Biochemist: The target is a Nudix hydrolase domain-containing protein: MSDRKIHATFECFVKKDDKYLMLHRNSDKKIMPNVWMAPGGKREQGEGLFEAAHREVMEETGLKIKNLKIRATGVGWLQDIGTEVFFHMIVADFKNGEVIDSPDGELRWLTVDEIKKLPNLLAEFSSEILDHIFGDKKNVISYKAIYDHGNHMVEFTLEKN

The starting minibinder is: MEFPELKEEKDPERLQRLVMRFLGVMGYLFEEGPDSAPARRAAAELRARRDGFRALLRRLPENARRTAERYLGYLERLVA

A model of the two together, with the target as the first chain:
């Protein structure tokens, strides 16, 4: 009997003033090299989602955060490497700390308009998705994003409710 | 991750990941659930191994070391 492997993952957009902290992944990364994303990682066994976000943000950025809110959830599937994720997108406020040099890539504070203009931004981060995630609507959106290789998205489904 | 495992890591970038991760876990425990059993165990560990943690921080790259030292000081004040 085979078990289906799904990774529980998240990204956490840390807000400070009118900017969000983004990570440009190093060229030597196995998954999504050179892609702009938010800081994030895997939820580990026994770990709550916000617990994991506090841990990963400190690990990758050196920052403390507060006021965590879930803004999106859904499925991501990287077909070429067989990686399937059940993800959450979190937005949090900056609490304190200074950004460290991340071993995973370059960290930059960017406005929403700057993020929308990034080269090689994760393909699922359309202007519409970013506007919802960073906007004033209270609902959590659900979507599916399927990639056949790298940052090449072949299916995107925003699920209606 | 136990302190002896941290001490044995030789790669500076991997050590940075592990140390900052450990600080993040302790910070969450002390701020969000200070009366929990895990928080009390982490506080006892921090008090018992403070000098060892500070020695590990000196092995970090400069930028991360400054942040880690400041945050370790904050954590020590929380559990004092």

Structural biologist: All structures and binding outcomes here are computed predictions, with no measurements behind them.

Biochemist: Is mutating the binder's glutamate 13 to arginine and tyrosine 71 to methionine expected to raise or lower affinity?

Structural biologist: Glu13 rests against target Pro103, and Tyr71 against target Met58 and Lys64. Affinity is expected to rise, so this mutant becomes the template for further mutations. Arg13 has no lasting contact, Met71 keeps the tyrosine's partners, and binder Arg70 gains a salt bridge to target Glu98. Flexible methionine may fit better, though either mutation could be responsible.

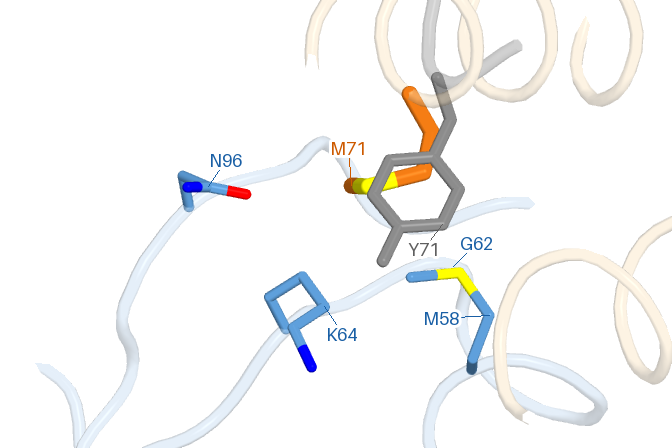
Tyrosine 71 to methionine, with the old side chain gray, the new one orange, and target Met58 and Lys64 blue. These views use one predicted model apiece and draw its polar contacts as dashes; the discussion ignores those that don't recur across predictions.

Biochemist: What's the verdict on methionine 20 to tyrosine, tyrosine 28 to arginine, glutamate 31 to alanine and methionine 71 to phenylalanine?

Structural biologist: On the target, Met20 touches Met58, Glu59 and Ile100; Tyr28 touches Glu51 and His54; Glu31 pairs with Lys64 and Lys95; and Met71 meets Met58 and Lys64. Unfavourable, with far weaker predicted binding, so the template stays. No reliable pose emerges, perhaps because packing and charge pairing change together.

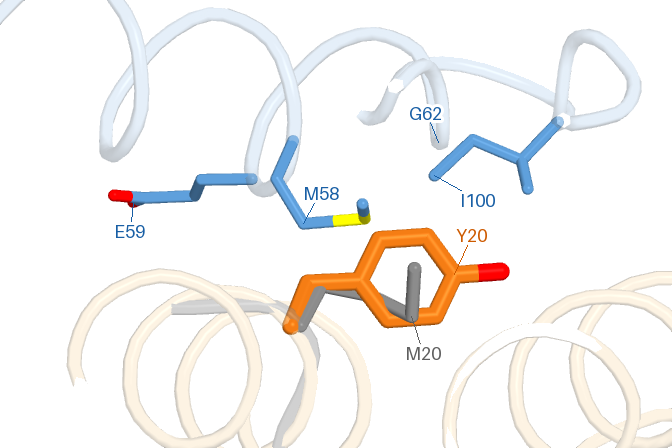
Methionine 20 to tyrosine, laid onto the template's pose beside target Met58, Glu59 and Ile100.

Biochemist: Do arginine 21 to glutamate and asparagine 63 to tyrosine make a better or worse binder?

Structural biologist: Arg21 forms a salt bridge with target Glu44 and lies against Arg55 and Glu59. Asn63 touches target Ile100 and Asp101, hydrogen-bonding to the latter's backbone. A much worse binder is predicted, with no dependable placement. Glu21 may be repelled by the nearby glutamates, or Tyr63 may be too bulky.

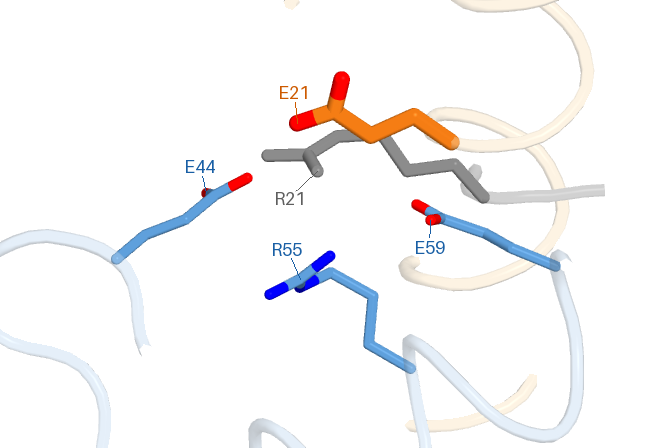
Arginine 21 to glutamate, near target Glu44, Arg55 and Glu59.

Biochemist: Should methionine 20 to tryptophan, arginine 21 to serine, threonine 67 to leucine and methionine 71 to tryptophan enhance or reduce affinity?

Structural biologist: Both methionines touch target Met58, Arg21 pairs with target Glu44, and Thr67 meets target Gly62 and Ile100 while hydrogen-bonding to Glu98's backbone. Expected affinity falls sharply. The pose is uncertain, but the larger side chains could crowd one another.

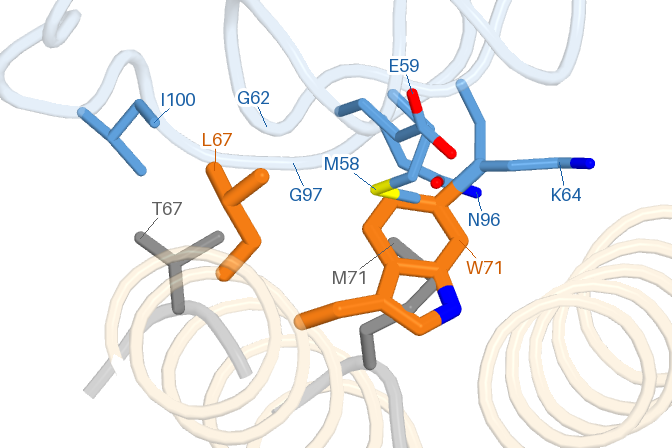
Methionine 71 to tryptophan and threonine 67 to leucine, near target Met58, Gly62, Lys64 and Ile100.

Biochemist: What's the call on lysine 7 to proline, methionine 20 to phenylalanine, glutamate 31 to aspartate and glutamate 32 to tyrosine?

Structural biologist: Lys7 and Glu32 lack stable contacts. Met20 covers target Met58, Glu59 and Ile100, and Glu31 bridges target Lys64 and Lys95. Favourable: predicted binding improves, and all four enter the template. Phe20 additionally reaches target Gly62, Asp31 retains only Lys64, and neither Pro7 nor Tyr32 engages steadily. Binder Leu23 picks up target Met58, and binder Met71 target Asn96. Fuller packing around Phe20 is plausible, but its contribution isn't isolated.

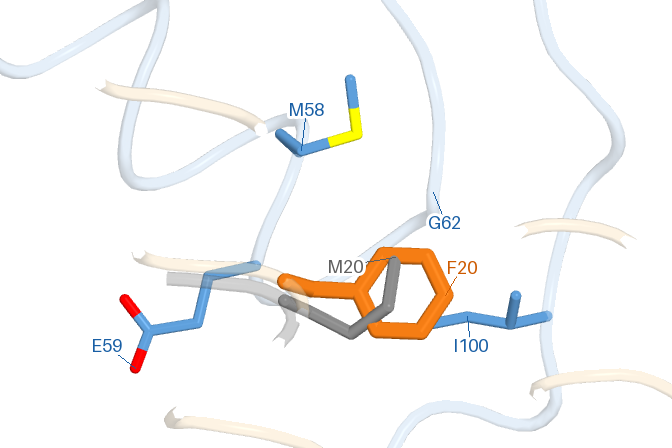
Methionine 20 to phenylalanine, beside target Met58, Glu59, Gly62 and Ile100.

Biochemist: Is the binder better or worse with phenylalanine 20 to tryptophan and tyrosine 74 to phenylalanine?

Structural biologist: Phe20 occupies that Met58 patch, and Tyr74 hydrogen-bonds to target Lys95. Far worse in the prediction, without a convincing pose. Tryptophan may be oversized, and Phe74 lacks the hydroxyl for that bond.

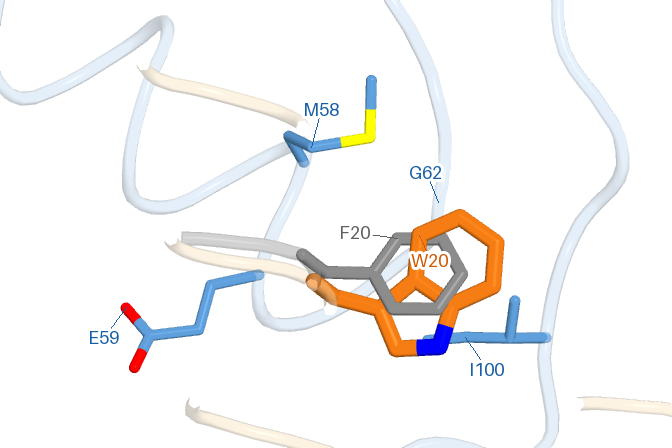
Phenylalanine 20 to tryptophan, beside target Met58, Glu59, Gly62 and Ile100.

Biochemist: Are arginine 17 to lysine and tyrosine 28 to serine expected to strengthen or weaken binding?

Structural biologist: Arg17 touches target Glu59 and Pro103 and pairs with Asp104, close to the like-charged Lys29. Tyr28 lies on target Glu51 and His54. They're expected to weaken it greatly. Lys17 keeps the salt bridge but loses Glu59, Ser28 only grazes Glu51, and binder Met71 leaves target Asn96. Losing the ring's broad contact with the target helix seems the likelier cause.

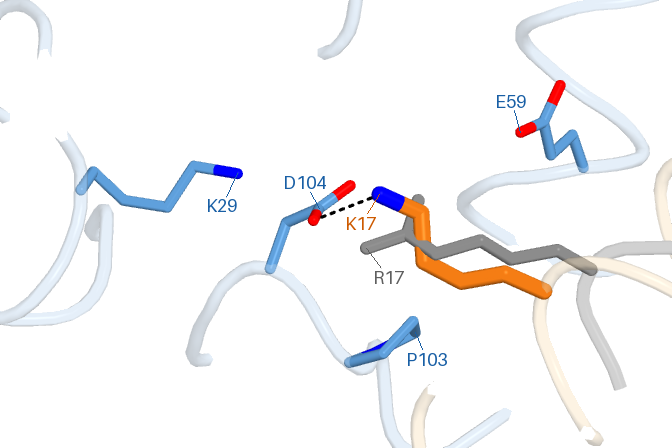
Arginine 17 to lysine, near target Lys29, Glu59, Pro103 and Asp104.

Biochemist: What's the verdict on glutamine 16 to tyrosine and aspartate 31 to alanine?

Structural biologist: Gln16 hydrogen-bonds to the backbone of target Asp101, and Asp31 pairs with target Lys64. Strongly unfavourable for predicted binding. The mutant can't be placed reliably, possibly because polar anchors at both ends of the contact helix are disturbed.

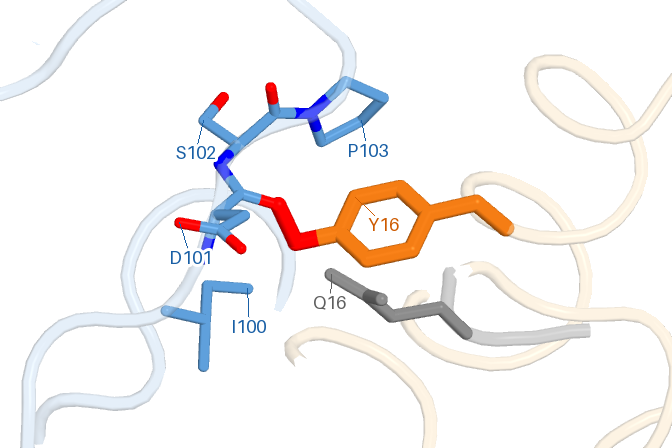
Glutamine 16 to tyrosine, beside target Ile100, Asp101, Ser102 and Pro103.

Biochemist: Do phenylalanine 20 to methionine and tyrosine 74 to tryptophan give a better or worse binder?

Structural biologist: Phe20 spans target Met58, Glu59, Gly62 and Ile100, while Tyr74 bonds to target Lys95. Neither; predicted binding is comparable, and the template stays. Met20 keeps just Met58 and Glu59, binder Leu23 loses Met58, and Trp74 leans on target Lys64. That new packing may offset the losses.

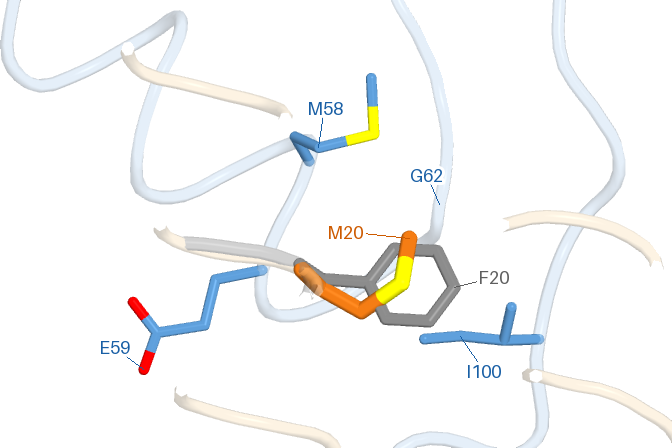
Phenylalanine 20 to methionine, beside target Met58, Glu59, Gly62 and Ile100.

Biochemist: Should proline 38 to alanine and arginine 70 to phenylalanine raise or lower affinity?

Structural biologist: Pro38 has no persistent contact, and Arg70 pairs with target Glu98. Expected affinity rises, making this the template. Ala38 remains unengaged, while Phe70 lies against target Asn96 and Gly97. Binder Tyr28 gains target Phe50, and binder Tyr32 now packs against and hydrogen-bonds to target His54, although binder Met71 loses Asn96. A ring against the surface may be worth more than a salt bridge competing with water, or removing proline from the third helix may let the tyrosines settle.

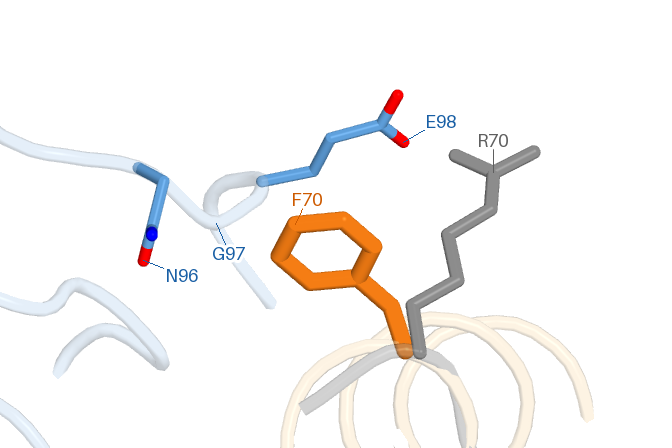
Arginine 70 to phenylalanine, near target Asn96, Gly97 and Glu98.

Biochemist: How do you judge phenylalanine 20 to leucine, tyrosine 32 to isoleucine, asparagine 63 to glutamine and methionine 71 to arginine?

Structural biologist: Phe20 and Met71 share target Met58, Tyr32 holds target His54, and Asn63 bonds to target Asp101's backbone. Unfavourable, with much weaker modelled binding and no trustworthy pose. Putting a charge beside Met58 is one suspect among several.

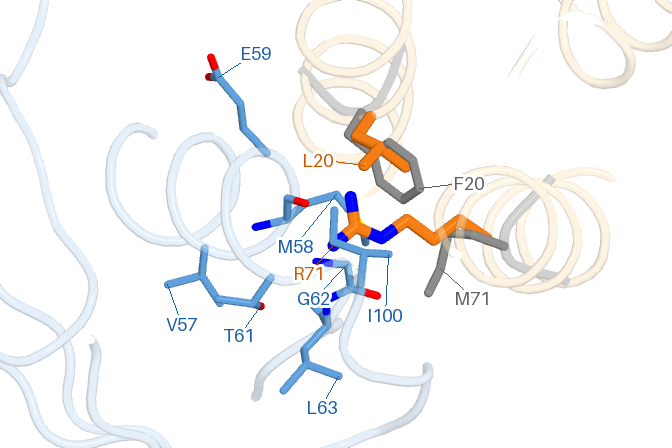
Methionine 71 to arginine and phenylalanine 20 to leucine, laid onto the template's pose near target Met58, Gly62 and Ile100.

Biochemist: Better or worse with phenylalanine 20 to tryptophan and valine 25 to serine?

Structural biologist: Phe20 sits against target Met58 and Ile100, and Val25 against target Arg55. A far worse binder is predicted, its position unresolved. Tryptophan may again be too large, while serine offers less nonpolar surface to the arginine's carbon chain.

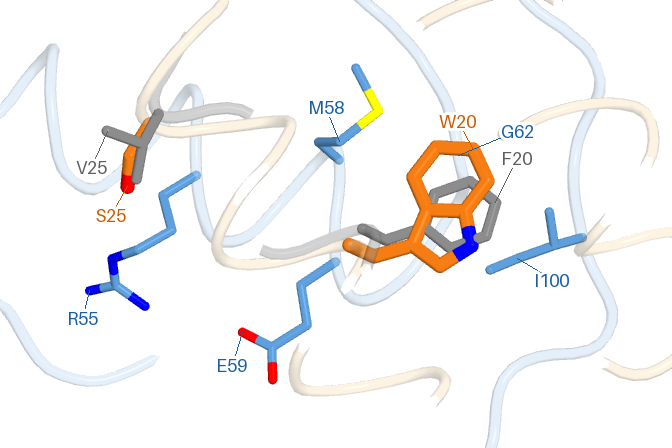
Phenylalanine 20 to tryptophan and valine 25 to serine, near target Arg55, Met58 and Ile100.

Biochemist: Are glycine 24 to alanine and tyrosine 28 to asparagine expected to enhance or reduce affinity?

Structural biologist: Gly24 just brushes target His54, Arg55 and Met58, and Tyr28 covers target Phe50, Glu51 and His54. A large reduction is expected. Ala24 presses on Arg55 and Met58, and Asn28 hydrogen-bonds to Glu51's backbone. Binder Arg21 gains a salt bridge to target Glu59, but binder Val25 loses Arg55. The gains probably can't replace the ring, and alanine's methyl may also shift the helices.

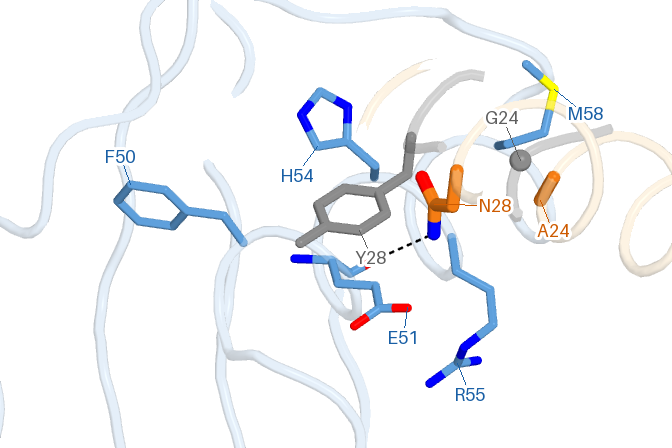
Tyrosine 28 to asparagine and glycine 24 to alanine, near target Phe50, Glu51, His54, Arg55 and Met58.

Biochemist: What's the verdict on glycine 27 to alanine and tyrosine 32 to lysine?

Structural biologist: Gly27 scarcely reaches target Lys64, and Tyr32 engages target His54. Unfavourable, with weaker predicted binding. Ala27 touches Lys64, but Lys32 finds no steady partner; binder Tyr28 loses target Phe50, and binder Met71 loses Lys64. Giving up the His54 contact likely contributes.

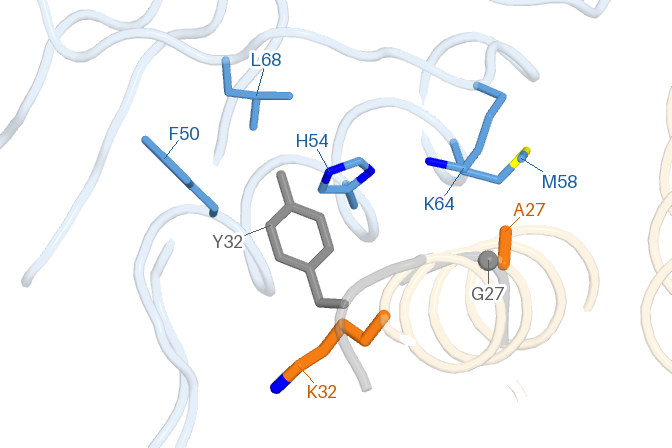
Tyrosine 32 to lysine and glycine 27 to alanine, near target Phe50, His54 and Lys64.

Biochemist: Do phenylalanine 20 to tryptophan and tyrosine 28 to phenylalanine make the binder better or worse?

Structural biologist: Phe20 fills the target's Met58 patch, and Tyr28 meets target Phe50, Glu51 and His54. Much worse by prediction, with no credible pose. Every Trp20 mutant so far fares this way, which suggests crowding, although none tests it alone.

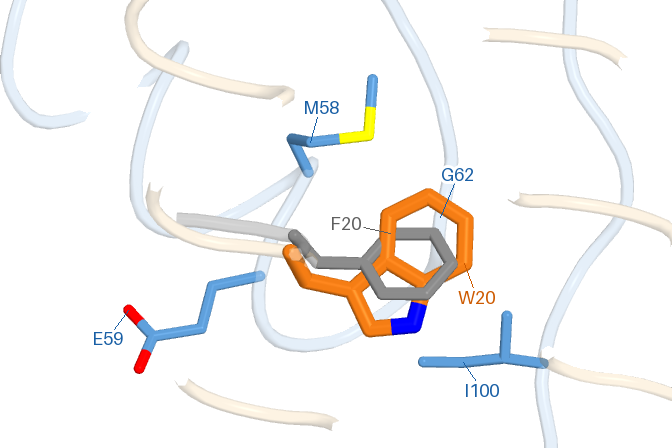
Phenylalanine 20 to tryptophan, with target Met58, Glu59, Gly62 and Ile100.

Biochemist: Should affinity rise or fall with phenylalanine 70 to arginine and methionine 71 to tyrosine?

Structural biologist: Phe70 contacts target Asn96 and Gly97, and Met71 target Met58 and Lys64. It's expected to fall steeply. Binder Arg70 and Arg66 both pair with target Glu98, and Tyr71 keeps methionine's partners. The contacts hardly explain so large a drop, but both mutations reverse parts of earlier improvements, suggesting that Phe70, Met71 or both matter.

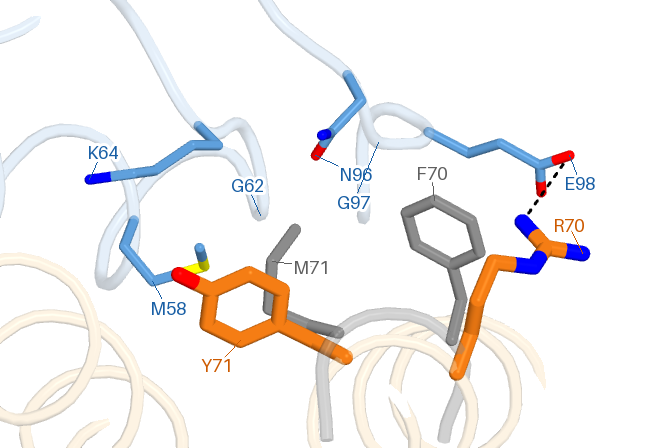
Methionine 71 to tyrosine and phenylalanine 70 to arginine, near target Met58, Lys64, Asn96 and Glu98.

Biochemist: What's the call on phenylalanine 20 to lysine and methionine 71 to glycine?

Structural biologist: Both residues nestle against target Met58. Unfavourable: predicted binding is far weaker, and no clear pose appears. Lysine probably buries a charge, while glycine removes packing and may loosen the helix.

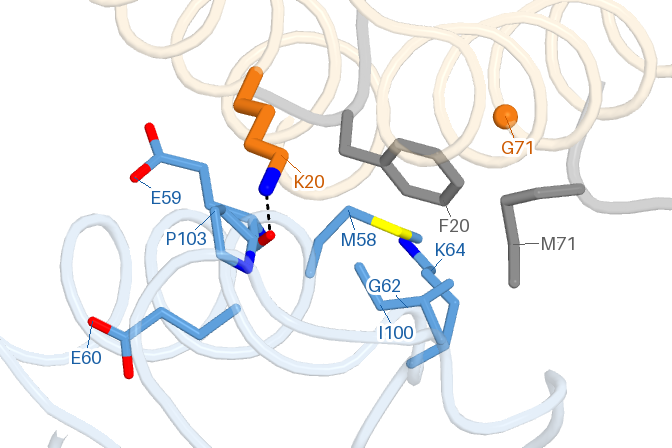
Phenylalanine 20 to lysine and methionine 71 to glycine, near target Met58, Glu59, Lys64 and Ile100.

Biochemist: Which design is best overall?

Structural biologist: The template that gains Ala38 and Phe70, also carrying Pro7, Arg13, Phe20, Asp31, Tyr32 and Met71. It's predicted to bind far better than the start: MEFPELPEEKDPRRLQRLVFRFLGVMGYLFDYGPDSAAARRAAAELRARRDGFRALLRRLPENARRTAEFMLGYLERLVA

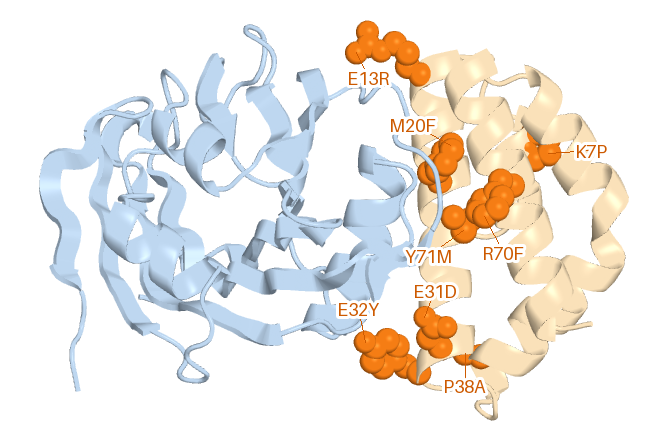
The final complex, with the target pale blue, the binder pale orange and the mutated side chains as orange spheres.

Biochemist: What does this target want from a binder?

Structural biologist: The predictions favor a hydrophobic centre, with binder Phe20, Leu23 and Met71 around target Met58, and Val25 on target Arg55. Aromatic rings flank it: binder Tyr28 and Tyr32 at target His54, and binder Phe70 over target Asn96 and Gly97.

Polar side chains secure the rim. Binder Gln16, Asn63 and Thr67 hydrogen-bond to the target loop's backbone, and binder Tyr74 to target Lys95. Binder Arg17, Arg21 and Asp31 pair with target Glu59, Glu44 and Lys64, respectively.

Because the mutations come in groups, individual preferences are inferences. Still, the predictions favor phenylalanine at binder position 20, with methionine tolerable, and argue against tryptophan there, charges at 20 or 71, small polar residues at 28, and trading ring packing for extra salt bridges.